# Shaping a nanobody against ZapA

A leucine at the end of a helix offers a binder both a hydrophobic side chain to cover and an accessible backbone for hydrogen bonding. Such a residue marks this site on the target, the cell division protein ZapA from Nitrospinota. Every structure and every effect on binding described here comes from computation, not experiment.

Target sequence, possibly one domain of the protein: MAKIQIYGKTYNIKSSSGLIETEEVANYVDLKMRELSELGSKTPTLDLAILAALNIAQELMELQKQIDAQNQDREDKIGKLLLELDNELQIIDN

Starting nanobody: DVQLVESGGGLVQPGGSLRLSCAASESISRSGPLAWYRQGPGEQRELVAVILGSIITVYADSVKGRFTISRDNAKNMVYLLMSNLRPEDTAVYYCNRSETSPWGQGTQVTVSS

The predicted pose of the binder on its target:
């Protein structure tokens, strides 16, 4: 069990992630809510949480698009290398 | 540390338009929310517009429908497009990441006949 705090509220959550600690996840959400709060608006806590969730979702989707683009670039580069290798092997065989 | 520099202010007639610019010293993609504030004569500084990431925007009621915040990550720029300007929009405009971060010099917008 991990005892976490998000925007002043405490939760006890089962800690089962092997690569990312539950506390790190909670701290990230807390940071997002505090960054919005520090802009100085008097926004209700529910609306701050919704905006934080939207911001995190946007970051996730942009990251996934970046990963997809990087994977495509690697596939293109591998394809070019394989073609060049095939050309070199054909020259040697001849 | 991100440094923010405001520009694009000026004198404009009521009903006119201006585009303010906020130049950031580092990639916007690593920053938290970015916001425009303004401070009119004898008034407290107030939040005008917020952009979160690339598409999430929030506006003060007084500027909804007239102002548009946008971001160009390739240029590390945030903009405030102000339309249908009114005399009460006269203020020094600031961009910042929070009320506790250092403030820039701002850019003066004056709306007068």
């Amino acid at each position: 069990m991990a005892k976490i705090q998000i925007y002043g509220k405490t939760y006890n959550i089962k800690s089962s992630s092997g690569l990312i600690e539950t506390e790190e996840v909670a701290n990230y959400v807390d940071l997002k809510m505090r960054e919005l709060s520090e802009l100085g608006s008097k926004t209700p806590t529910l609306d701050l949480a919704i905006l934080a969730a939207l911001n995190i979702a946007q970051e996730l989707m942009e990251l996934q698009k970046q990963i997809d683009a990087q994977n495509q670039d690697r596939e293109d580069k591998i394809g070019k290398l394989l073609l060049e290798l095939d050309n070199e092997l054909q020259i040697i065989d001849n | 540390d991100v440094q923010l520099v405001e520009s694009g202010g000026g004198l404009v007639q009521p009903g006119g338009s201006l585009r303010l610019s906020c130049a950031a010293s580092e990639s916007i993609s690593r920053s938290g929310p970015l916001a425009w504030y303004r401070q009119g004569p004898g008034e407290q500084r107030e939040l005008v517009a917020v952009i979160l990431g690339s598409i999430i925007t929030v506006y003060a009621d007084s500027v909804k429908g007239r102002f548009t915040i946008s971001r160009d990550n390739a240029k590390n720029m945030v903009y405030l497009l102000m339309s249908n300007l009114r005399p009460e929009d006269t203020a020094v405009y600031y961009c910042n990441r929070s009320e506790t971060s250092p403030w820039g010099q701002g850019t003066q917008v004056t709306v007068s006949s």

Numbering is sequential along each chain rather than by antibody convention. The leucine is target L39. Binder P33 in CDR1, V50 in CDR2 and E99 in CDR3 gather around it, while framework Y37 hydrogen-bonds to its backbone. All edits are to the binder, and each round begins from the current lead, the best design so far.

## Round 1: G53L, S54E and S98Q

In CDR2, G53 grazes target N55 and Q58, and S54 hydrogen-bonds to target Q58 through both backbone and side chain. In CDR3, S98 rests against target E38. With all three enlarged, computed binding goes down sharply. No reliable bound arrangement emerges, so crowding is only a possibility, and no single edit can be blamed.

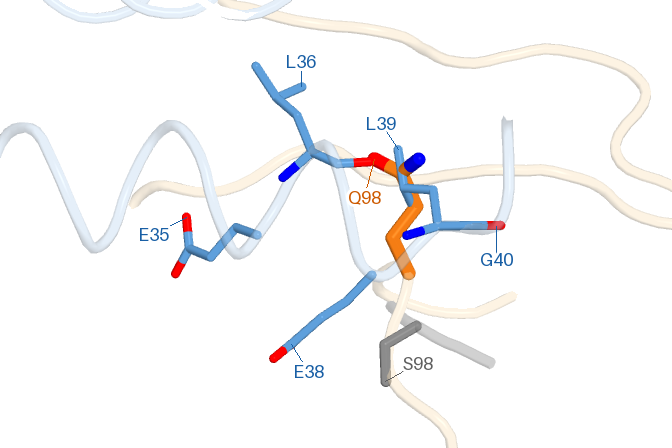
S98Q overlaid on the earlier pose near target E38 and L39, with the old side chain gray, the new one orange and target residues blue. Only one of the repeated predictions is pictured each time, with dashes for its possible hydrogen bonds; only those that persist from model to model count as bonds in the text.

## Round 2: G32P, S54A and I56V

Proline stiffens CDR1 where G32 brushes target E35. Alanine removes the S54 hydroxyl that bonds to target Q58, and valine shortens I56, which lies against target L54 and Q58. The result is a large predicted loss. The complex cannot be modelled with confidence, and either a distorted loop or thinner contacts could be responsible.

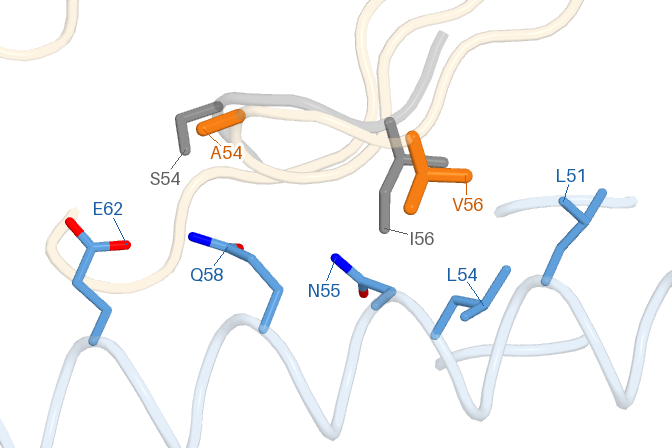
I56V and S54A beside target L54, N55 and Q58.

## Round 3: L52Y

Binder L52 in CDR2 contacts target L36 and L51, and its backbone hydrogen-bonds to target Q58. Tyrosine in its place underperforms in silico. Its contacts are uncertain, but the longer, more rigid side chain may fit poorly among the binder residues that surround it in this design.

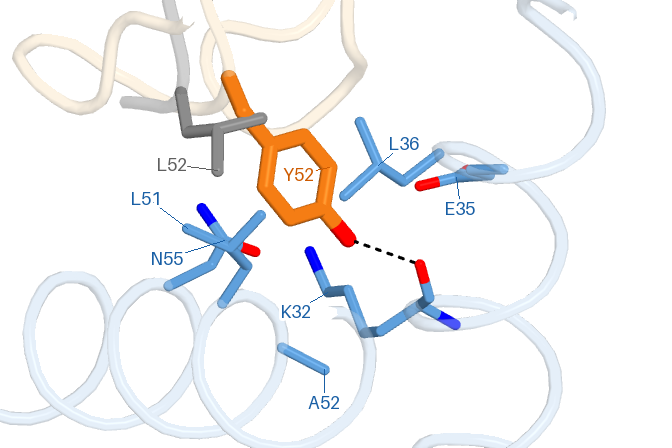
L52Y among target K32, L36, L51 and N55.

## Round 4: P33R

Arginine replaces the CDR1 proline that sits against target E35 and L39. The edit is predicted to be severely damaging. No dependable pose supports a salt bridge to the nearby glutamate. Proline plausibly supplies both a compact nonpolar surface and a restrained backbone, and arginine offers neither.

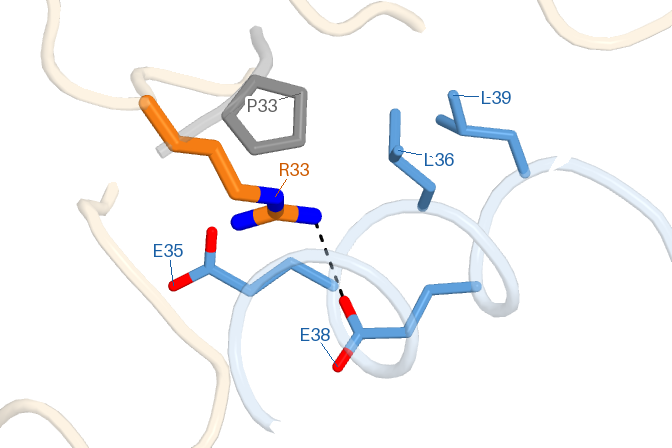
P33R next to target E35, E38 and L39.

## Round 5: G53A, S98M and E99D

G53, on the fringe of target N55 and Q58, gains a methyl group, and S98, beside target E38, becomes methionine. Aspartate shortens E99, which contacts target L39 and G40 and shares a backbone-to-backbone hydrogen bond with target E38. Predicted binding is much weaker. With both loops altered and no trustworthy structure, the cause stays unresolved.

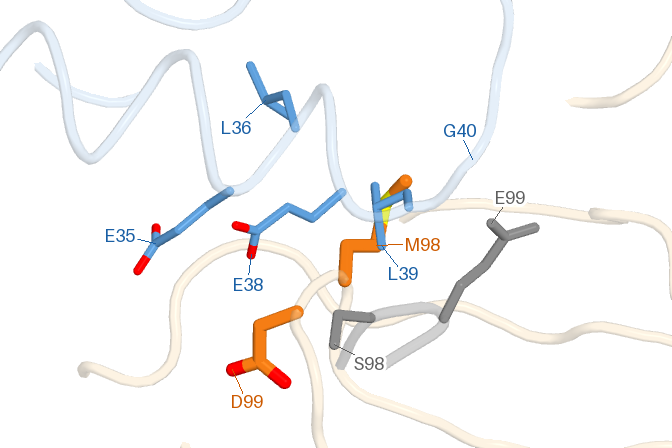
S98M and E99D superimposed on the earlier pose near target E38, L39 and G40.

## Round 6: G53N

Here G53 changes alone, bringing an amide to a position that only skims target N55 and Q58. Computed binding goes down, and the binder's placement becomes uncertain. Glycine allows tight turns and takes up little room, so its value may lie in the shape it gives CDR2.

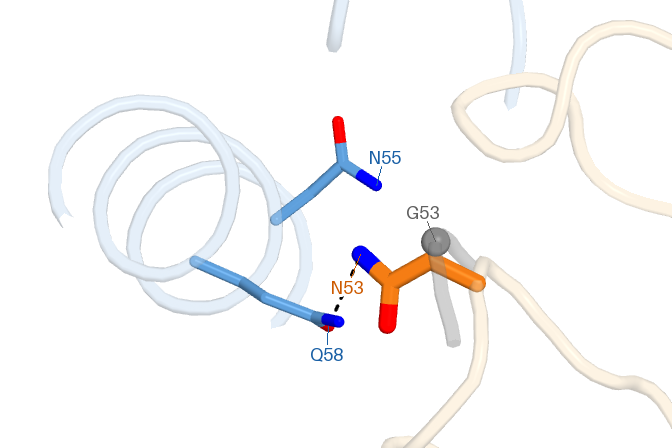
G53N beside target N55 and Q58.

## Round 7: I56H

Histidine puts a polar ring where I56 of CDR2 leans on target L54 and Q58. This brings a predicted loss. Although the new contacts cannot be assigned, a branched hydrocarbon probably complements the target leucine better than a flat imidazole does.

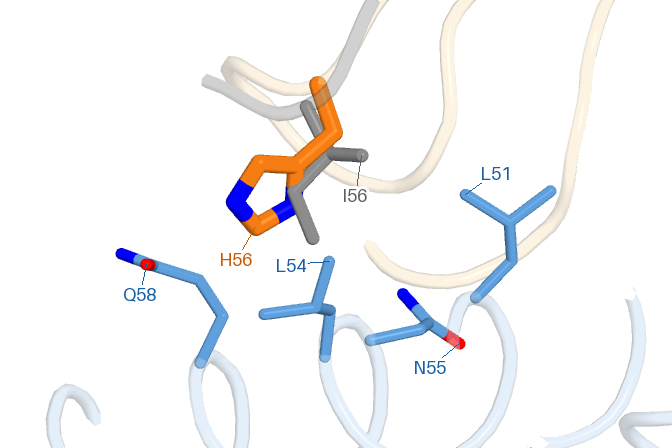
I56H near target L51, L54 and Q58.

## Round 8: L52F

Phenylalanine offers an aromatic ring without a hydroxyl where L52 meets target L36 and L51. Predicted binding is weaker, with no well-defined complex. Taken with round 3, this suggests that the ring itself is awkward in the current lead.

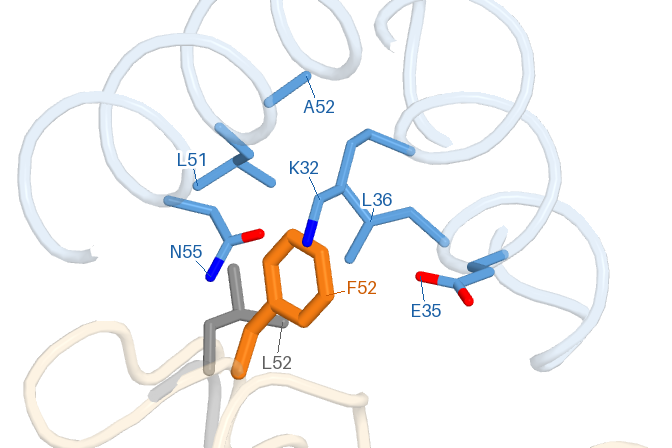
L52F among target L36, L51, A52 and N55.

## Round 9: L52T, S54F and S98F

Threonine shortens L52 at target L36 and L51. Phenylalanines replace S54, the hydrogen-bond partner of target Q58, and S98, the neighbor of target E38. The combination underperforms badly in silico and yields no credible pose. It may suffer from removing hydrocarbon at a nonpolar patch while adding it beside polar residues.

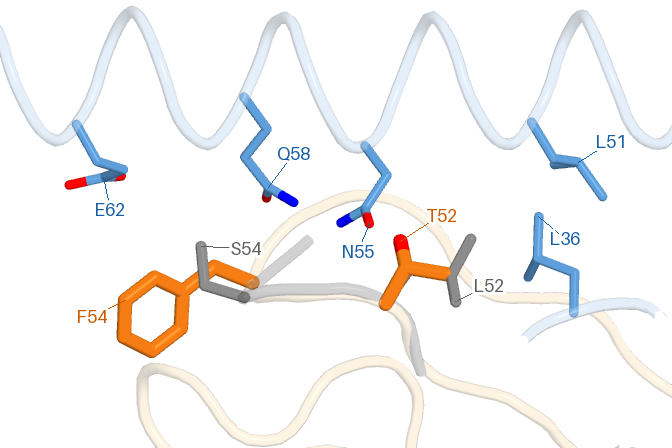
L52T and S54F laid onto the earlier pose near target L36, L51 and Q58.

## Round 10: L52T

Threonine alone now replaces L52, which touches target L36 and L51 and bonds through its backbone to target Q58. The edit is predicted to be damaging. T52 keeps only the contact with target L36. Binder A35 newly reaches target L39 and binder I56 reaches target N55, but these additions apparently cannot make up for the shorter side chain.

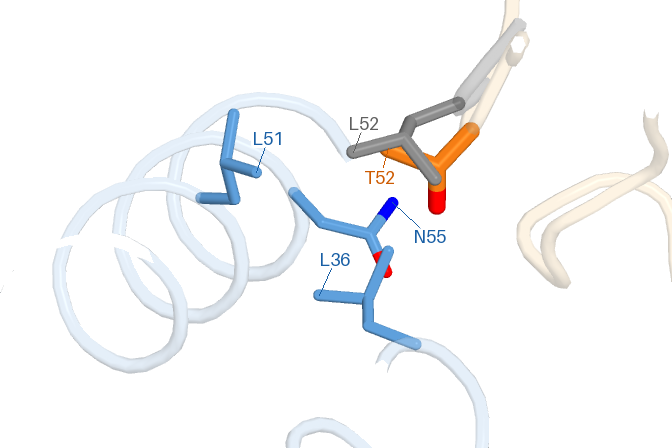
L52T facing target L36, L51 and N55.

## Round 11: G32H, V50Y and I55V

The current lead is still the starting design. Its G32 hardly reaches target E35, V50 covers target L39, and the I55 backbone hydrogen-bonds to target Q58. With histidine, tyrosine and valine in these places, computed binding goes up, and all three edits are carried forward.

H32 now lies against target E35, Y50 spans target L36 and L39, and V55 keeps the backbone bond. Binder L52 adds contact with target N55, while S54 loses its hydrogen bonds to target Q58. Broader coverage of the leucines is a likely contributor, though no edit is isolated.

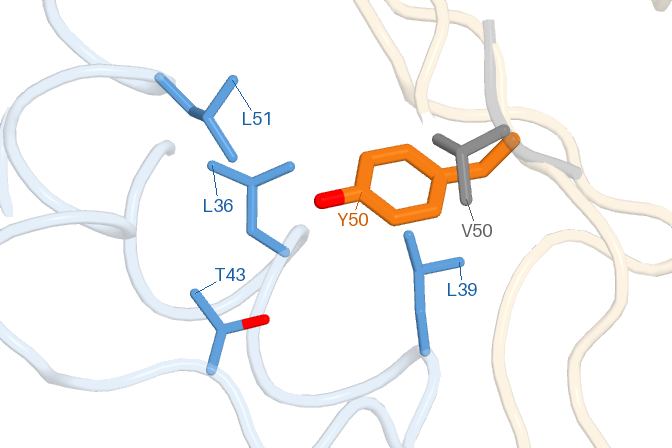
V50Y near target L36, L39, T43 and L51.

## Round 12: H32Y, I56W and S98H

Larger ring-bearing residues replace H32 at target E35, I56 at target L54 and Q58, and S98 at target E38. A large predicted loss follows. The bound geometry is unclear, but the added bulk may keep the surfaces from closing together.

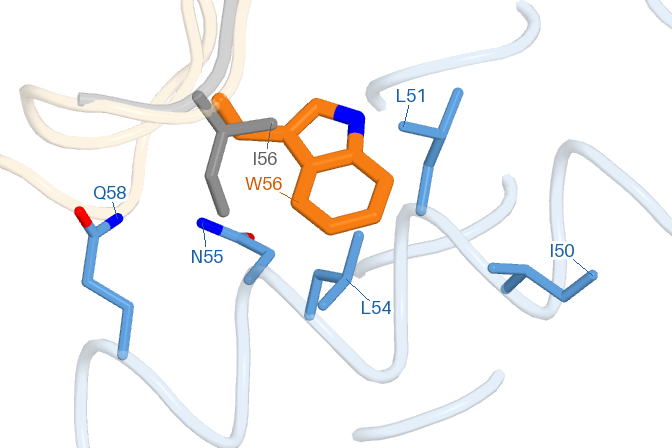
I56W overlaid on the earlier pose beside target I50, L51, L54 and Q58.

## Round 13: S31T, L52Y and S54Q

S31 in CDR1 hydrogen-bonds to target K32 and E59 and, through its backbone, to target N55. L52 contacts target L36, L51 and N55 and bonds to target Q58, while S54 only brushes target Q58 and E62. The edited design outperforms in silico and becomes the current lead.

Y52 hydrogen-bonds to the backbone of target K32 and nestles among target L36, L51, A52 and N55. T31 gives up the bond to target E59, with which binder R30 now forms a salt bridge. Q54 makes no lasting contact. Binder A35 gains target L39, while V55 loses its bond to target Q58 and I56 its contact there.

The same tyrosine gave a predicted loss in round 3. Its fit therefore seems to depend on context, perhaps on Y50, although the accompanying edits may share in the gain.

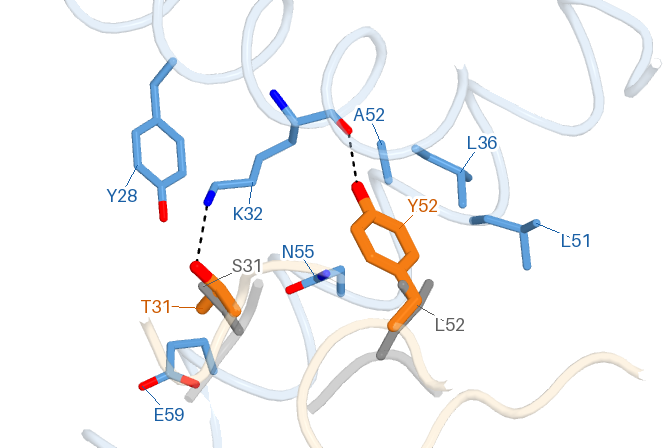
L52Y and S31T with target K32, L36, N55 and E59.

## Round 14: R30N, I56L and E99D

Asparagine removes the charge of R30, which pairs with target E59 and E62. Leucine moves the branch point of I56 at target L54 and N55, and aspartate shortens E99, whose backbone bonds to target E38. Computed binding goes down steeply, leaving no reliable pose. Lost charge pairing is one plausible cause, but it cannot be separated from the other changes.

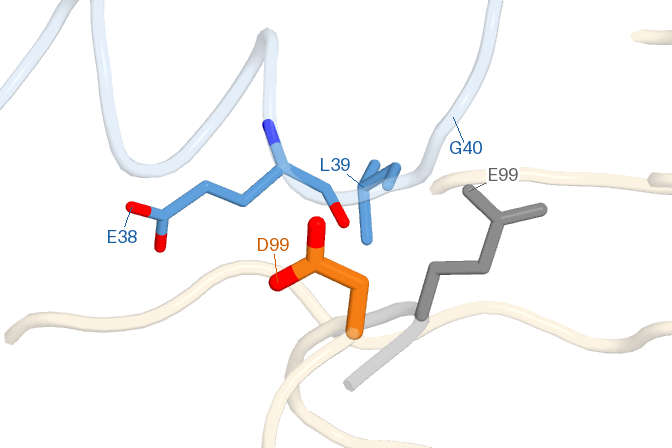
E99D superimposed on the earlier pose near target E38, L39 and G40.

## Round 15: H32R, Y52D and G53S

H32 rests on target E35, and G53 grazes target N55. Y52 bonds to target K32 and fills the space by target L36, L51, A52 and N55. The three replacements are predicted to be highly damaging. No convincing complex remains to inspect, but a carboxylate among leucines would be costly to bury, and losing glycine may add strain.

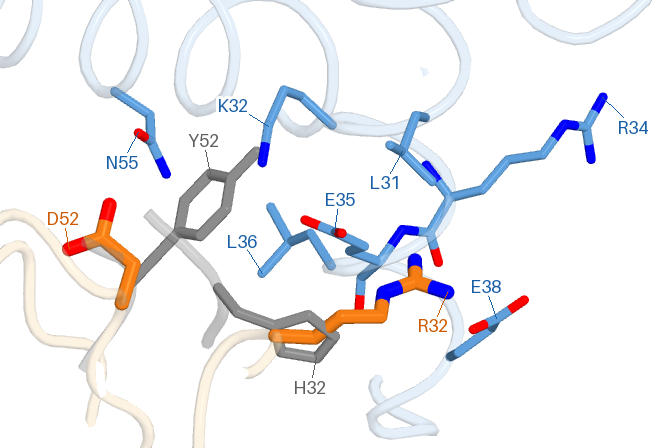
Y52D and H32R laid onto the earlier pose near target K32, E35, L36 and N55.

## Round 16: T31V, V55T and S98A

Hydroxyls are removed from T31, which hydrogen-bonds to target K32, and from S98, which touches target E38. One is introduced at V55, against target Q58. Predicted binding is far weaker, and the pose is uncertain. Since sizes change little, the placement of polar groups probably matters at one or more of these positions.

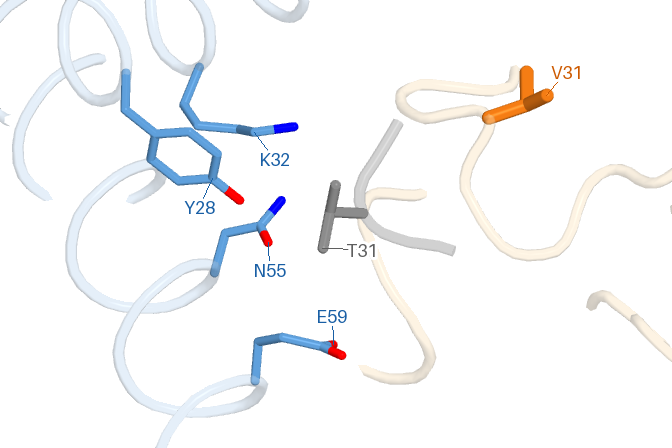
T31V overlaid on the earlier pose near target Y28, K32, N55 and E59.

## Round 17: T31S, H32G and V55I

Three positions return to their starting residues: T31 at target K32, N55 and E59, H32 at target E35, and V55 at target Q58. The reversal underperforms in silico.

S31 regains its hydrogen bond to target E59, but binder R30 loses its salt bridge there. G32 scarcely reaches target E35, A35 leaves target L39, and I55 stays against target Q58. The lost contacts suggest that T31 and H32 help to position CDR1.

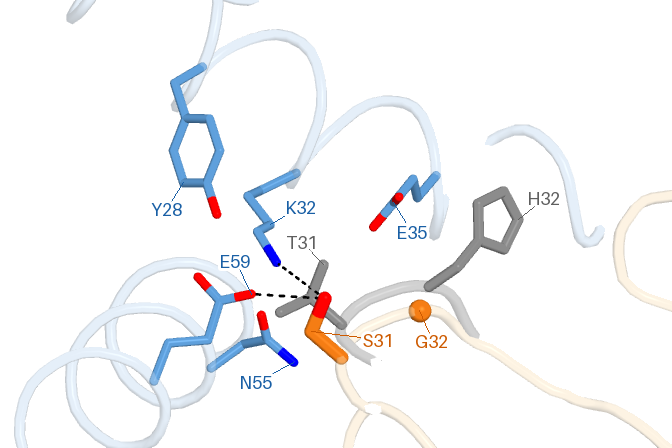
T31S and H32G beside target K32, E35, N55 and E59.

## Round 18: S101A

Alanine removes the hydroxyl of S101, a CDR3 residue with no persistent target contact. The edit is predicted to be tolerated, leaving computed binding about the same, and is not carried forward. A101 also stays clear of the target, which probably explains the indifference.

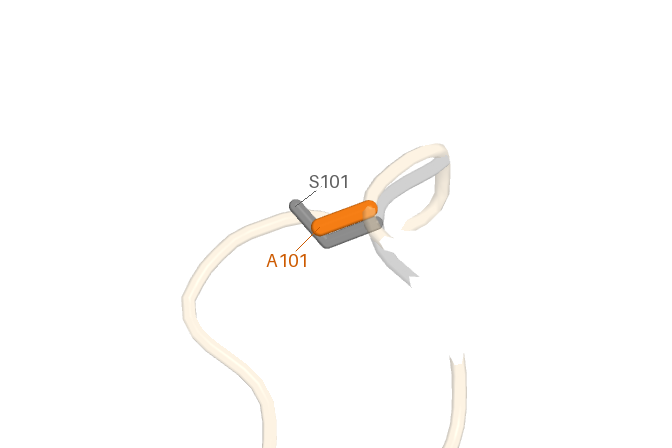
S101A, with no target residue close enough to be drawn.

## Round 19: V58A

Alanine trims binder V58 in CDR2, which touched target L51 at the start but has no stable contact in the current lead. The result is a predicted gain, and the edit is kept. A58 makes no steady contact either, while binder T31 settles against target K32 and N55. A subtle shift in seating is possible, but local contacts do not explain the result.

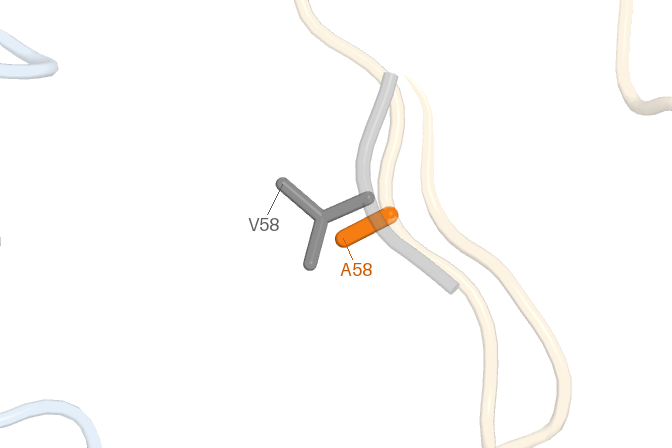
V58A, with no target residue near enough to appear.

## The resulting design

The design from round 19 is the best overall, with predicted binding far stronger than at the start and a confidently modelled interface. It carries S31T, G32H, V50Y, L52Y, S54Q, I55V and V58A.

Final sequence: DVQLVESGGGLVQPGGSLRLSCAASESISRTHPLAWYRQGPGEQRELVAYIYGQVITAYADSVKGRFTISRDNAKNMVYLLMSNLRPEDTAVYYCNRSETSPWGQGTQVTVSS

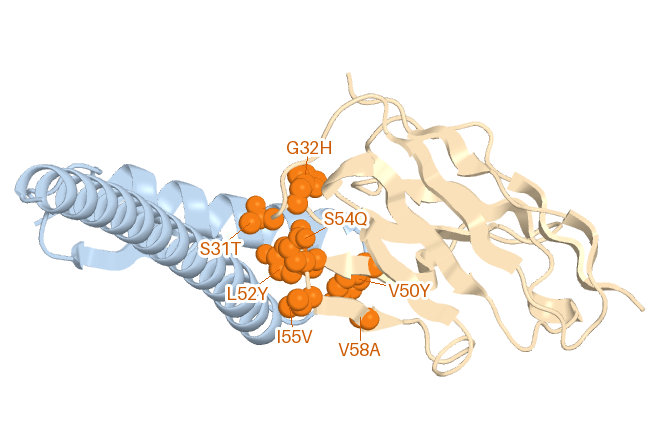
The whole final complex, with the target pale blue, the binder pale orange and side chains that differ from the start as orange spheres.

## What this target wants from a binder

The predictions favor broad nonpolar coverage of target L36, L39, L51 and L54. The binder supplies it with compact P33 and A35, branched I56, and the tyrosines Y50 and Y52. Y52 also hydrogen-bonds to the target backbone, but it is favored only alongside other edits.

Around this core, the models favor matched polar groups: a positive charge at binder position 30 for target E59, a small hydroxyl residue at 31 for target K32, and histidine at 32 against target E35. Binder Y37 and E99 hold the backbone at the end of the target helix, flanked by L47 at target S41 and S98 at target E38.

The predictions argue against arginine at binder position 33, histidine at 56, a short polar residue at 52 and replacement of G53. Every variant that alters S98 or E99 also shows a large predicted loss, though always in company with other edits, so keeping both is the cautious choice.